# An antibody Fv against a PadR-like regulator

The surface this antibody covers consists of two strands, the loop joining them and parts of the neighbouring helices, and it mixes aromatic side chains with acidic and basic ones. It belongs to a PadR-like family transcriptional regulator from Actinomycetes. All structures and outcomes here are computed predictions, untested by experiment.

Target: MRGVLDPCVLALVERRESYGYELAQALDAAGLGPIQGGTLYPVLLRLQRTGLLTASWREGSAGPARKYYRLTATGAEKLRLTRADWREFTAGVAAVLGEGTTR

Starting design: VH: EVQLVESGGGLVQPGGSLRLSCAASGFTSNDFPTNWVRQAPGKGLEWVGQIRSKKYNYTTHYAESVKGRFTISRDDSKNSLYLQMNSLKTEDTAVYYCAREDTSPTPKIYWGQGTTVTVSS VL: DIVMTQTPLSLSVTPGQPASISCKSSQSLVDDDGDTHLNWVLQKPGQSPQRLIYEAFLRDSGVPDRFSGSGSGTDFTLKISRVEAEDVGVYYCMQILKYWTFGQGTKLEIK

Here is the predicted structure of the unmutated complex.
Amino acid sequence: MRGVLDPCVLALVERRESYGYELAQALDAAGLGPIQGGTLYPVLLRLQRTGLLTASWREGSAGPARKYYRLTATGAEKLRLTRADWREFTAGVAAVLGEGTTR
Amino acid sequence: EVQLVESGGGLVQPGGSLRLSCAASGFTSNDFPTNWVRQAPGKGLEWVGQIRSKKYNYTTHYAESVKGRFTISRDDSKNSLYLQMNSLKTEDTAVYYCAREDTSPTPKIYWGQGTTVTVSS
Amino acid sequence: DIVMTQTPLSLSVTPGQPASISCKSSQSLVDDDGDTHLNWVLQKPGQSPQRLIYEAFLRDSGVPDRFSGSGSGTDFTLKISRVEAEDVGVYYCMQILKYWTFGQGTKLEIK
Repeated sequence: MRGVLDPCVLALVERRESYGYELAQALDAAGLGPIQGGTLYPVLLRLQRTGLLTASWREGSAGPARKYYRLTATGAEKLRLTRADWREFTAGVAAVLGEGTTR
Repeated sequence: EVQLVESGGGLVQPGGSLRLSCAASGFTSNDFPTNWVRQAPGKGLEWVGQIRSKKYNYTTHYAESVKGRFTISRDDSKNSLYLQMNSLKTEDTAVYYCAREDTSPTPKIYWGQGTTVTVSS
Repeated sequence: DIVMTQTPLSLSVTPGQPASISCKSSQSLVDDDGDTHLNWVLQKPGQSPQRLIYEAFLRDSGVPDRFSGSGSGTDFTLKISRVEAEDVGVYYCMQILKYWTFGQGTKLEIK
């Protein structure tokens, strides 16, 4: 899970700005969950600290301000490279497992 | 450049009224709540109240110590925040700050320089 | 109402020594998104307050890396790895989950 969570988060945020609860729900809906907050939130903070995500706060409807994540140029480049690596890796795995006959 | 500048402080007798202003400049939007914070001489920071953005109908919230006596309003066309203080007490003596977050791209709280209110006979 | 409690209220430090300030909240400052709504604020003598740390862990721009924040849910710590003369002032923890509440402040002095 750790090896794929970073790119999955980057890919989800690439589609649109998103917040922690929405990201957890999207990962679960994709079959990668349920993701515990103790796992997802440190990833979001690290991606922000390392410059792959940036954040903005928006006024909440009934509660505190909500933190939205947006992909940075550095994050987009990292995601592009990771997609290429993943494509090559999964093709190799599929060949070993005998699944490279569909597409 | 982002700035908040308070004005309207002064000397007033107990029971009197005073209106503070906070002029904002350099912010990219008015879509955030804005706060008043005060500091009595030699004391710590005390939150006074908050006014929400136009999206949330400028709803206001106050600390119990000022509720019913203070009113926060804002005029987004002038980028201004106001604090109307009525029925002033000696314990309202403080430096009054306006403060708000600007969250783009990096969240930051901006504070004004403060304006001094002295409530004394 | 969220109560914020700081310890110590006063700290006298030799330059170069570390310093540590504790803050406890009466309830969790973590929201449904997993974000922690705790700030650390410094007020230097004769100046307006300025934020040092937001989201319990993140330094504001321009804040030296000798400042760090840590903690969980209700228990938070600000650490200064090597105190310098310019660090003198009053440090406040501040919750922004439900409106704003400040701790009592911790006055840091150089001895």

Numbering runs sequentially along each chain, without an antibody numbering scheme. Binder residues are marked heavy or light, and unmarked residues are the target's. Each design is made from the best one so far, called the parent, and compared with it.

## Around W57 and the loop from E59 to P64

Light H37 rests against the target's W57 and P64. How would light H37->F change engagement with the target?

It greatly weakens predicted engagement. No reliable pose emerges, so the new contacts are unknown. Phenylalanine keeps a flat ring, which suggests that histidine's smaller size or polar nitrogens matter too.

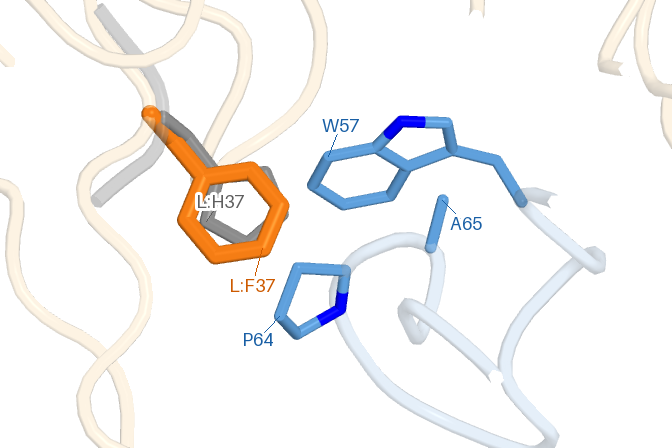
Light H37->F beside W57, P64 and A65, with the old side chain gray, the new one orange and target residues blue. Dashes in these pictures mark polar contacts in a single prediction; a bond that most other predictions lack is treated as absent in the text.

Heavy P33 and heavy R52 both touch E59, and the arginine also forms a salt bridge with it and hydrogen bonds to the G60 and S61 backbone. Would you expect heavy P33->H + heavy R52->F to help?

No, it should hinder engagement severely, and the binder cannot be placed with confidence. Phenylalanine can supply none of arginine's polar bonds, although either substitution could be responsible.

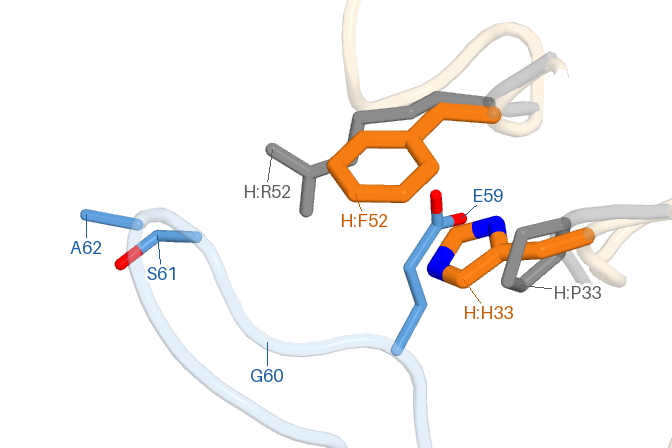
Heavy P33->H + heavy R52->F, laid onto the parent's pose near E59, G60 and S61.

Heavy P33 sets its ring against E59. Is binding increased, decreased or unchanged by heavy P33->K?

Decreased, in the prediction. Lysine touches E59 without forming a salt bridge, and the backbone of heavy S53 loses its hydrogen bond to that glutamate. The compact proline may help keep E59 in position.

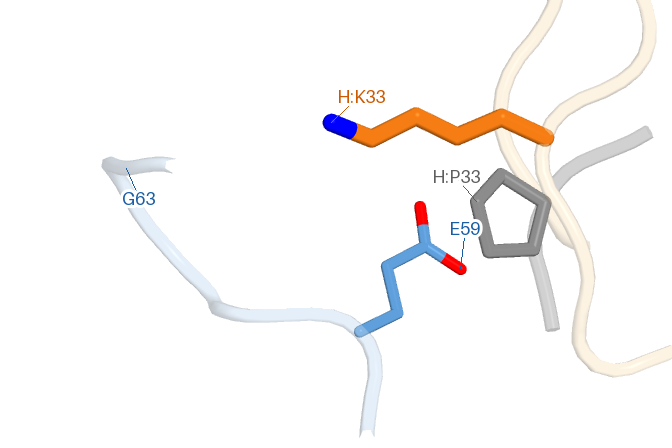
Heavy P33->K with E59 and G63.

Heavy S53 hydrogen bonds to E59 through both backbone and side chain. Is binding gained or reduced with heavy S53->N?

Predicted binding is reduced. Asparagine makes the same kinds of bond, so the contacts do not explain the loss.

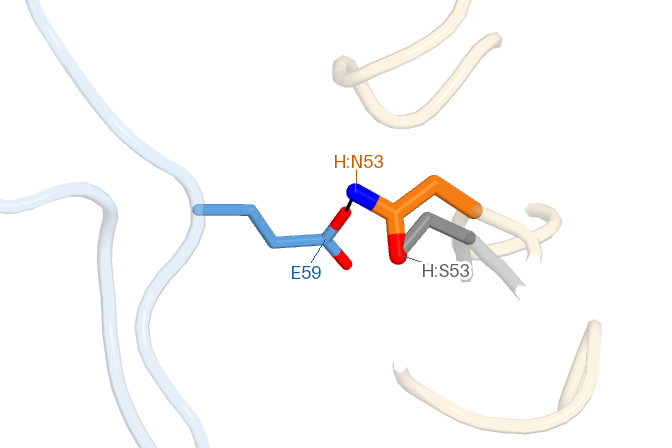
Heavy S53->N next to E59.

Heavy T103 lies against W57 and hydrogen bonds to its backbone, while light L97 touches P64. Does heavy T103->N + light L97->F reduce binding?

No, it increases modelled binding, and this design becomes the parent. Heavy N103 only grazes S56 and W57, and light F97 keeps the contact with P64. Aromatic rings often stack well on proline, but neither substitution can be credited alone.

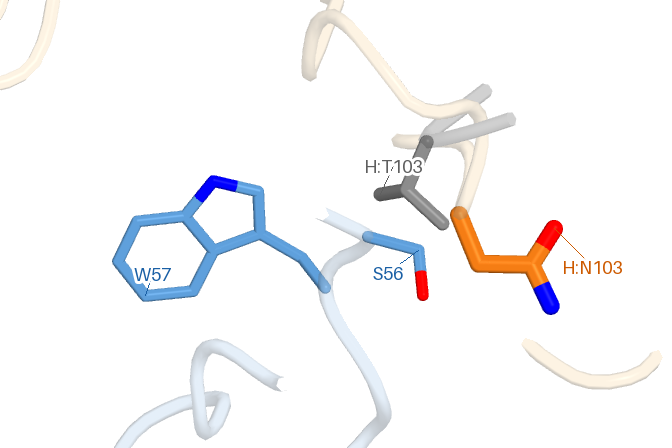
Heavy T103->N beside S56 and W57.

## The polar contacts at R66 and E59

Light D33 touches Y19 and G20, hydrogen bonds to the Y21 backbone and forms a salt bridge with R66. Is light D33->T an improvement over the parent?

No, it is predicted to be a large step backward. Threonine touches R66 and its backbone bonds to Y41, but the aspartate's interactions are gone. Light D32 picks up a salt bridge to R66, apparently a poor replacement for a carboxylate that holds both Y21 and R66.

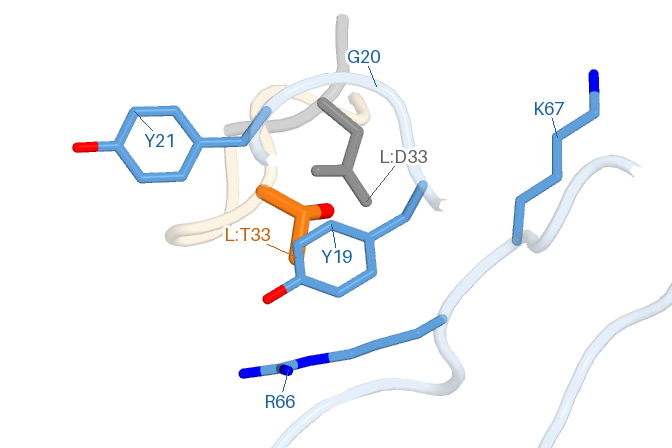
Light D33->T among Y19, G20, Y21 and R66.

Heavy S53 offers E59 its backbone and a small hydroxyl group. How would heavy S53->H change engagement?

It sharply weakens computed engagement. Histidine presses against E59 and hydrogen bonds to it, but the bond from this position's backbone disappears. Since asparagine also falls short, the site probably has little room beyond a serine.

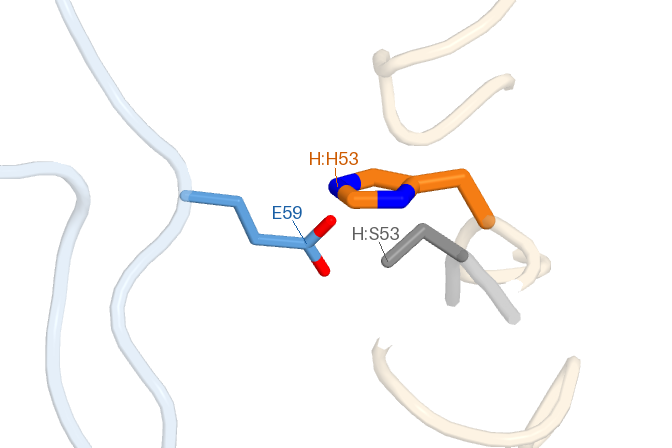
Heavy S53->H next to E59.

## Light CDR1 over W57 and P64

Light H37 spans W57 and P64. Would you expect light H37->Q to help the binder engage?

No, it should hinder engagement. Glutamine reaches only P64, light D35 and light E55 stop packing against W57, and light F97 leaves P64. Polarity without the ring seems insufficient to organize this patch.

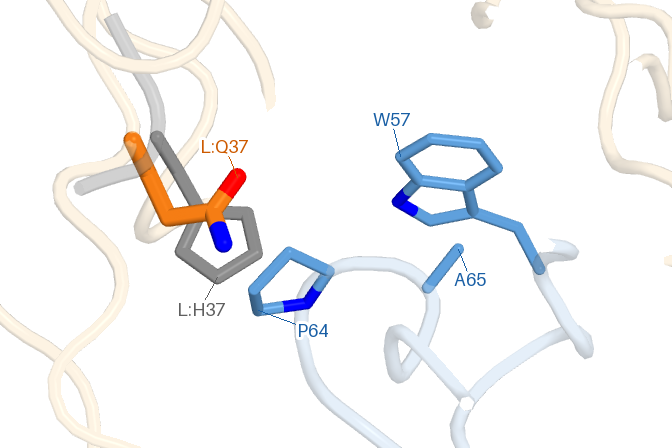
Light H37->Q with W57, P64 and A65.

Light H37->V puts a short, branched side chain in place of the same ring against W57 and P64. Is binding increased, decreased or unchanged?

Predicted binding is greatly decreased. Valine keeps P64 but misses W57, while light D35 comes away from W57 and K67, and light F97 from P64. Taken together, the substitutions here suggest a need for both histidine's shape and its polarity.

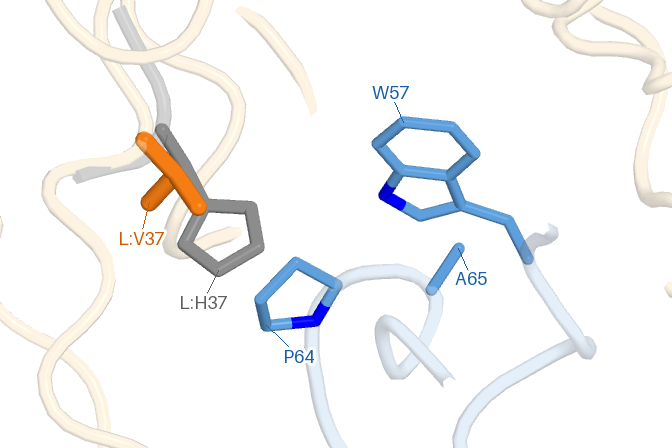
Light H37->V with W57, P64 and A65.

Light D31 only brushes P64 and A65, and light D35 lies against W57 and K67. Is binding gained or reduced with light D31->N + light D35->V?

Reduced, as modelled. Asparagine settles against P64 and valine retains W57 and K67, but light D33 loses its hold on G20, Y21 and R66. That disturbance may explain the result, though it cannot be traced to one substitution.

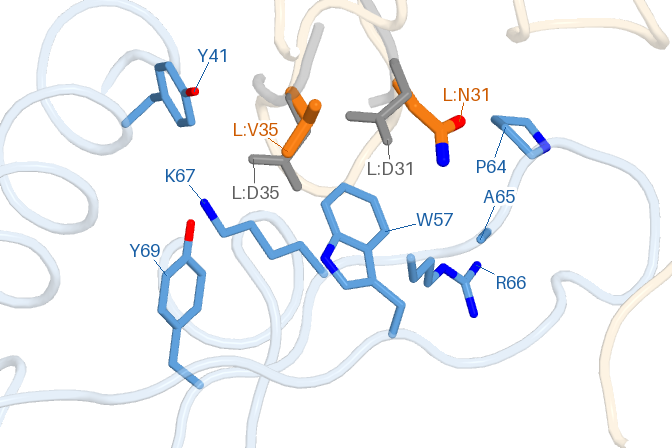
Light D31->N + light D35->V near W57, P64, A65 and K67.

## Heavy CDR3, heavy CDR1 and the target's strands

Heavy E101 makes only glancing contact with A65. Does heavy E101->R reduce binding?

No, predicted binding increases, and this design is the new parent. Arginine lies against W57, heavy F32 gains contact with A65, and light D35 trades K67 for Y41. The long, positive side chain plausibly suits the electron-rich tryptophan ring better than glutamate does.

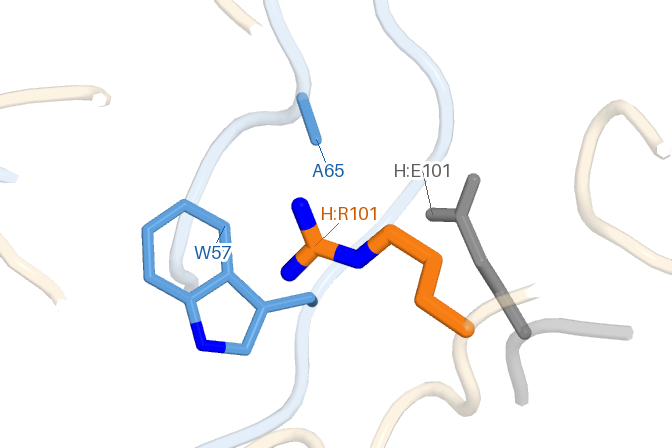
Heavy E101->R beside W57 and A65.

Heavy T34 has no consistent contact with the target. Is heavy T34->Q an improvement over the parent?

No, it is predicted to be roughly on par, so the parent stays. Glutamine finds no lasting partner on the target either, which probably explains the tolerance.

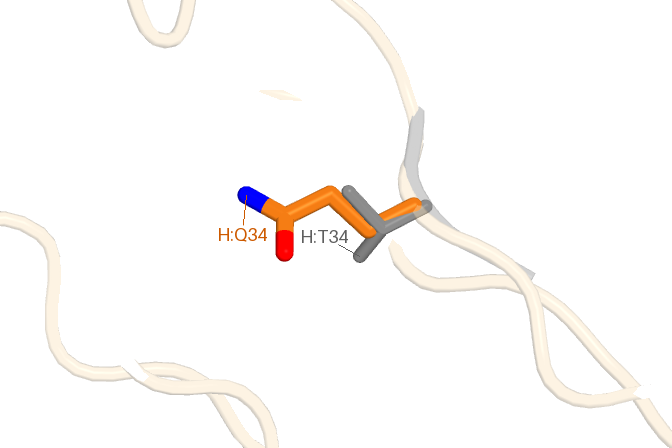
Heavy T34->Q, with no target residue near enough to draw.

Heavy P105 rests on A55, and its backbone hydrogen bonds to W57. How would heavy P105->L change engagement?

It weakens modelled engagement. Leucine keeps both interactions and also reaches Q48, but light D35 and light E55 lose interactions with Y41. Proline's restraint on the loop may be worth more than the added contact.

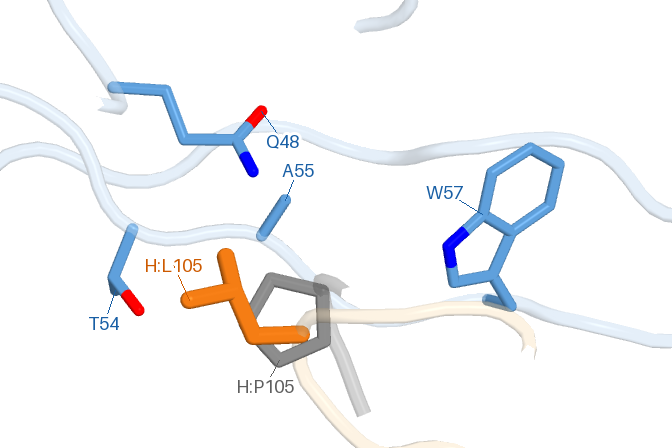
Heavy P105->L among Q48, T54, A55 and W57.

Heavy R101 covers W57, while heavy P105 meets A55 and W57. Would you expect heavy R101->E + heavy P105->E to help?

No, it should hinder engagement. Heavy E105 finds a salt bridge with R70 in place of proline's contacts, heavy E101 has no stable partner, and heavy N103 loses a backbone bond to W57. Undoing the favorable arginine substitution likely accounts for some of the loss.

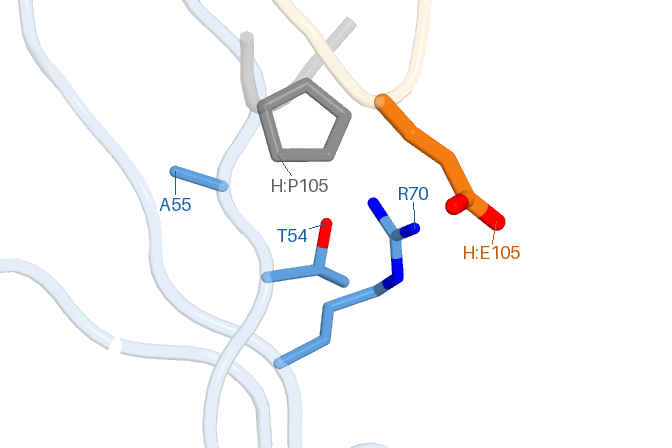
Heavy P105->E near T54, A55 and R70, with the parent laid onto the new pose.

## From W57 across the light chain's footprint

Heavy N103 pairs backbone to backbone with W57, and light E55 has a hydrogen bond to Y41 and a salt bridge to K67. Is binding increased, decreased or unchanged by heavy N103->F + light E55->Y?

Computed binding is steeply decreased, and there is no trustworthy pose to inspect. Crowding by either ring or loss of the negative charge could contribute.

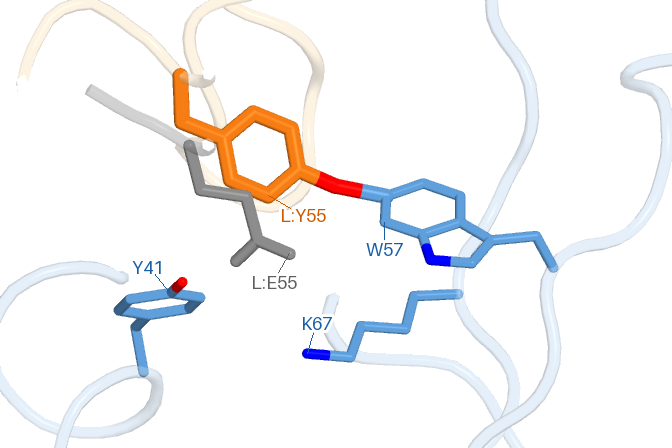
Light E55->Y with Y41, W57 and K67.

Light F97 sits against P64. Is binding gained or reduced with light F97->M?

Neither: predicted binding is about the same, and the parent is kept. Methionine also covers P64, suggesting that a sizeable nonpolar side chain serves here without being aromatic.

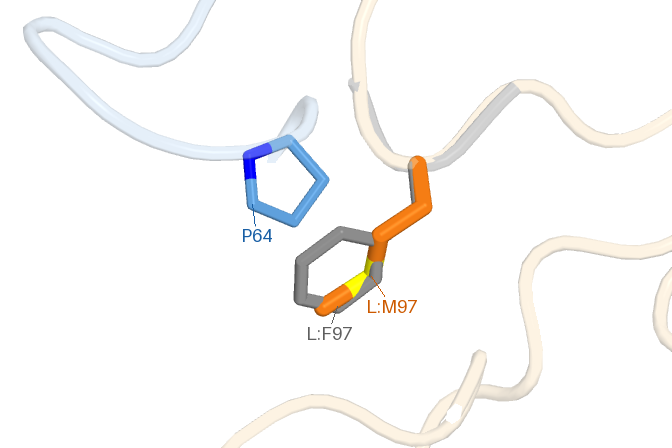
Light F97->M beside P64.

Light D35 now touches Y41 and W57. Does light D35->I reduce binding?

No, it is expected to increase it, and this design becomes the parent. Isoleucine contacts Y41, W57 and K67. Light D32 gains a salt bridge to R66 and the heavy S104 backbone bonds to W57, although light E55 loses its salt bridge to K67. A nonpolar side chain probably suits these aromatic rings better than a carboxylate. The earlier valine design may have suffered from valine's smaller size or from the accompanying light D31->N.

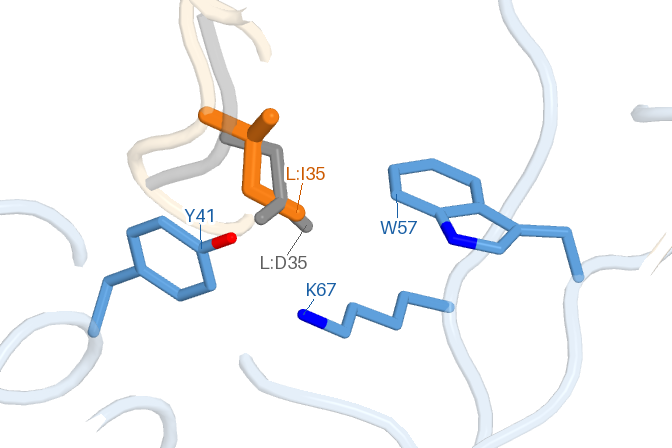
Light D35->I among Y41, W57 and K67.

Heavy R52 pairs with E59 and bonds to the G60 and S61 backbone. Light D33 touches G20, bonds to the Y21 backbone and pairs with R66. Is heavy R52->K + light D33->Y an improvement over the parent?

No, the prediction is a large step backward. Lysine keeps the backbone bonds but touches E59 without a salt bridge. Tyrosine merely leans on G20 and Y21, and R66 loses its salt bridges to both light-chain aspartates. The missing charge pairs are a likely cause, though each substitution's share is unknown.

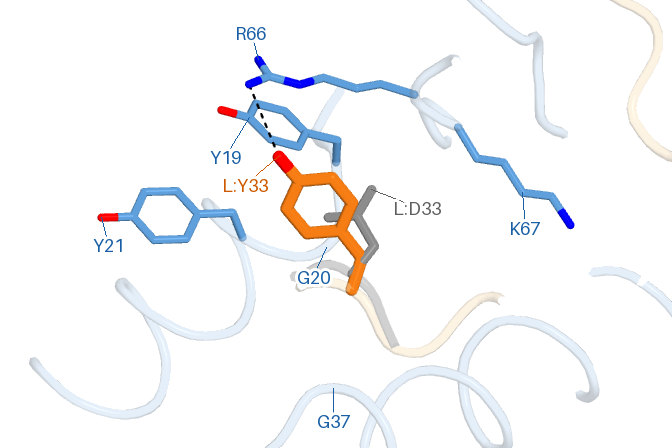
Light D33->Y near Y19, G20, Y21 and R66.

## The interface as a whole

The best design carries heavy E101->R + heavy T103->N + light D35->I + light L97->F. It ranks far above the start, and its interface is predicted with confidence.

Its sequence: VH: EVQLVESGGGLVQPGGSLRLSCAASGFTSNDFPTNWVRQAPGKGLEWVGQIRSKKYNYTTHYAESVKGRFTISRDDSKNSLYLQMNSLKTEDTAVYYCARRDNSPTPKIYWGQGTTVTVSS VL: DIVMTQTPLSLSVTPGQPASISCKSSQSLVDDDGITHLNWVLQKPGQSPQRLIYEAFLRDSGVPDRFSGSGSGTDFTLKISRVEAEDVGVYYCMQIFKYWTFGQGTKLEIK

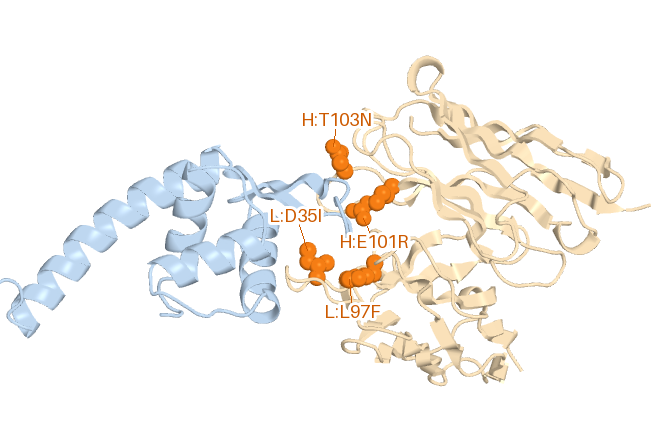
The final complex, with the target pale blue, the binder pale orange and side chains that differ from the start as orange spheres.

The predictions favor a binder that surrounds W57, using arginine at heavy 101, proline at heavy 107, histidine at light 37 and nonpolar isoleucine at light 35. The backbone from heavy N103 to heavy P105 adds hydrogen bonds to the same residue, with proline preferred at heavy 105. Nearby, P64 accepts phenylalanine or methionine at light 97.

They also favor well-matched polar groups around that core. E59 is best met by heavy R52, flanked by the compact heavy P33 and heavy S53, while R66 and the Y21 backbone call for aspartate at light 33. The changes to avoid, on these predictions, are larger side chains beside E59, replacement of light H37, and trading the salt bridges at E59 and R66 for aromatic bulk.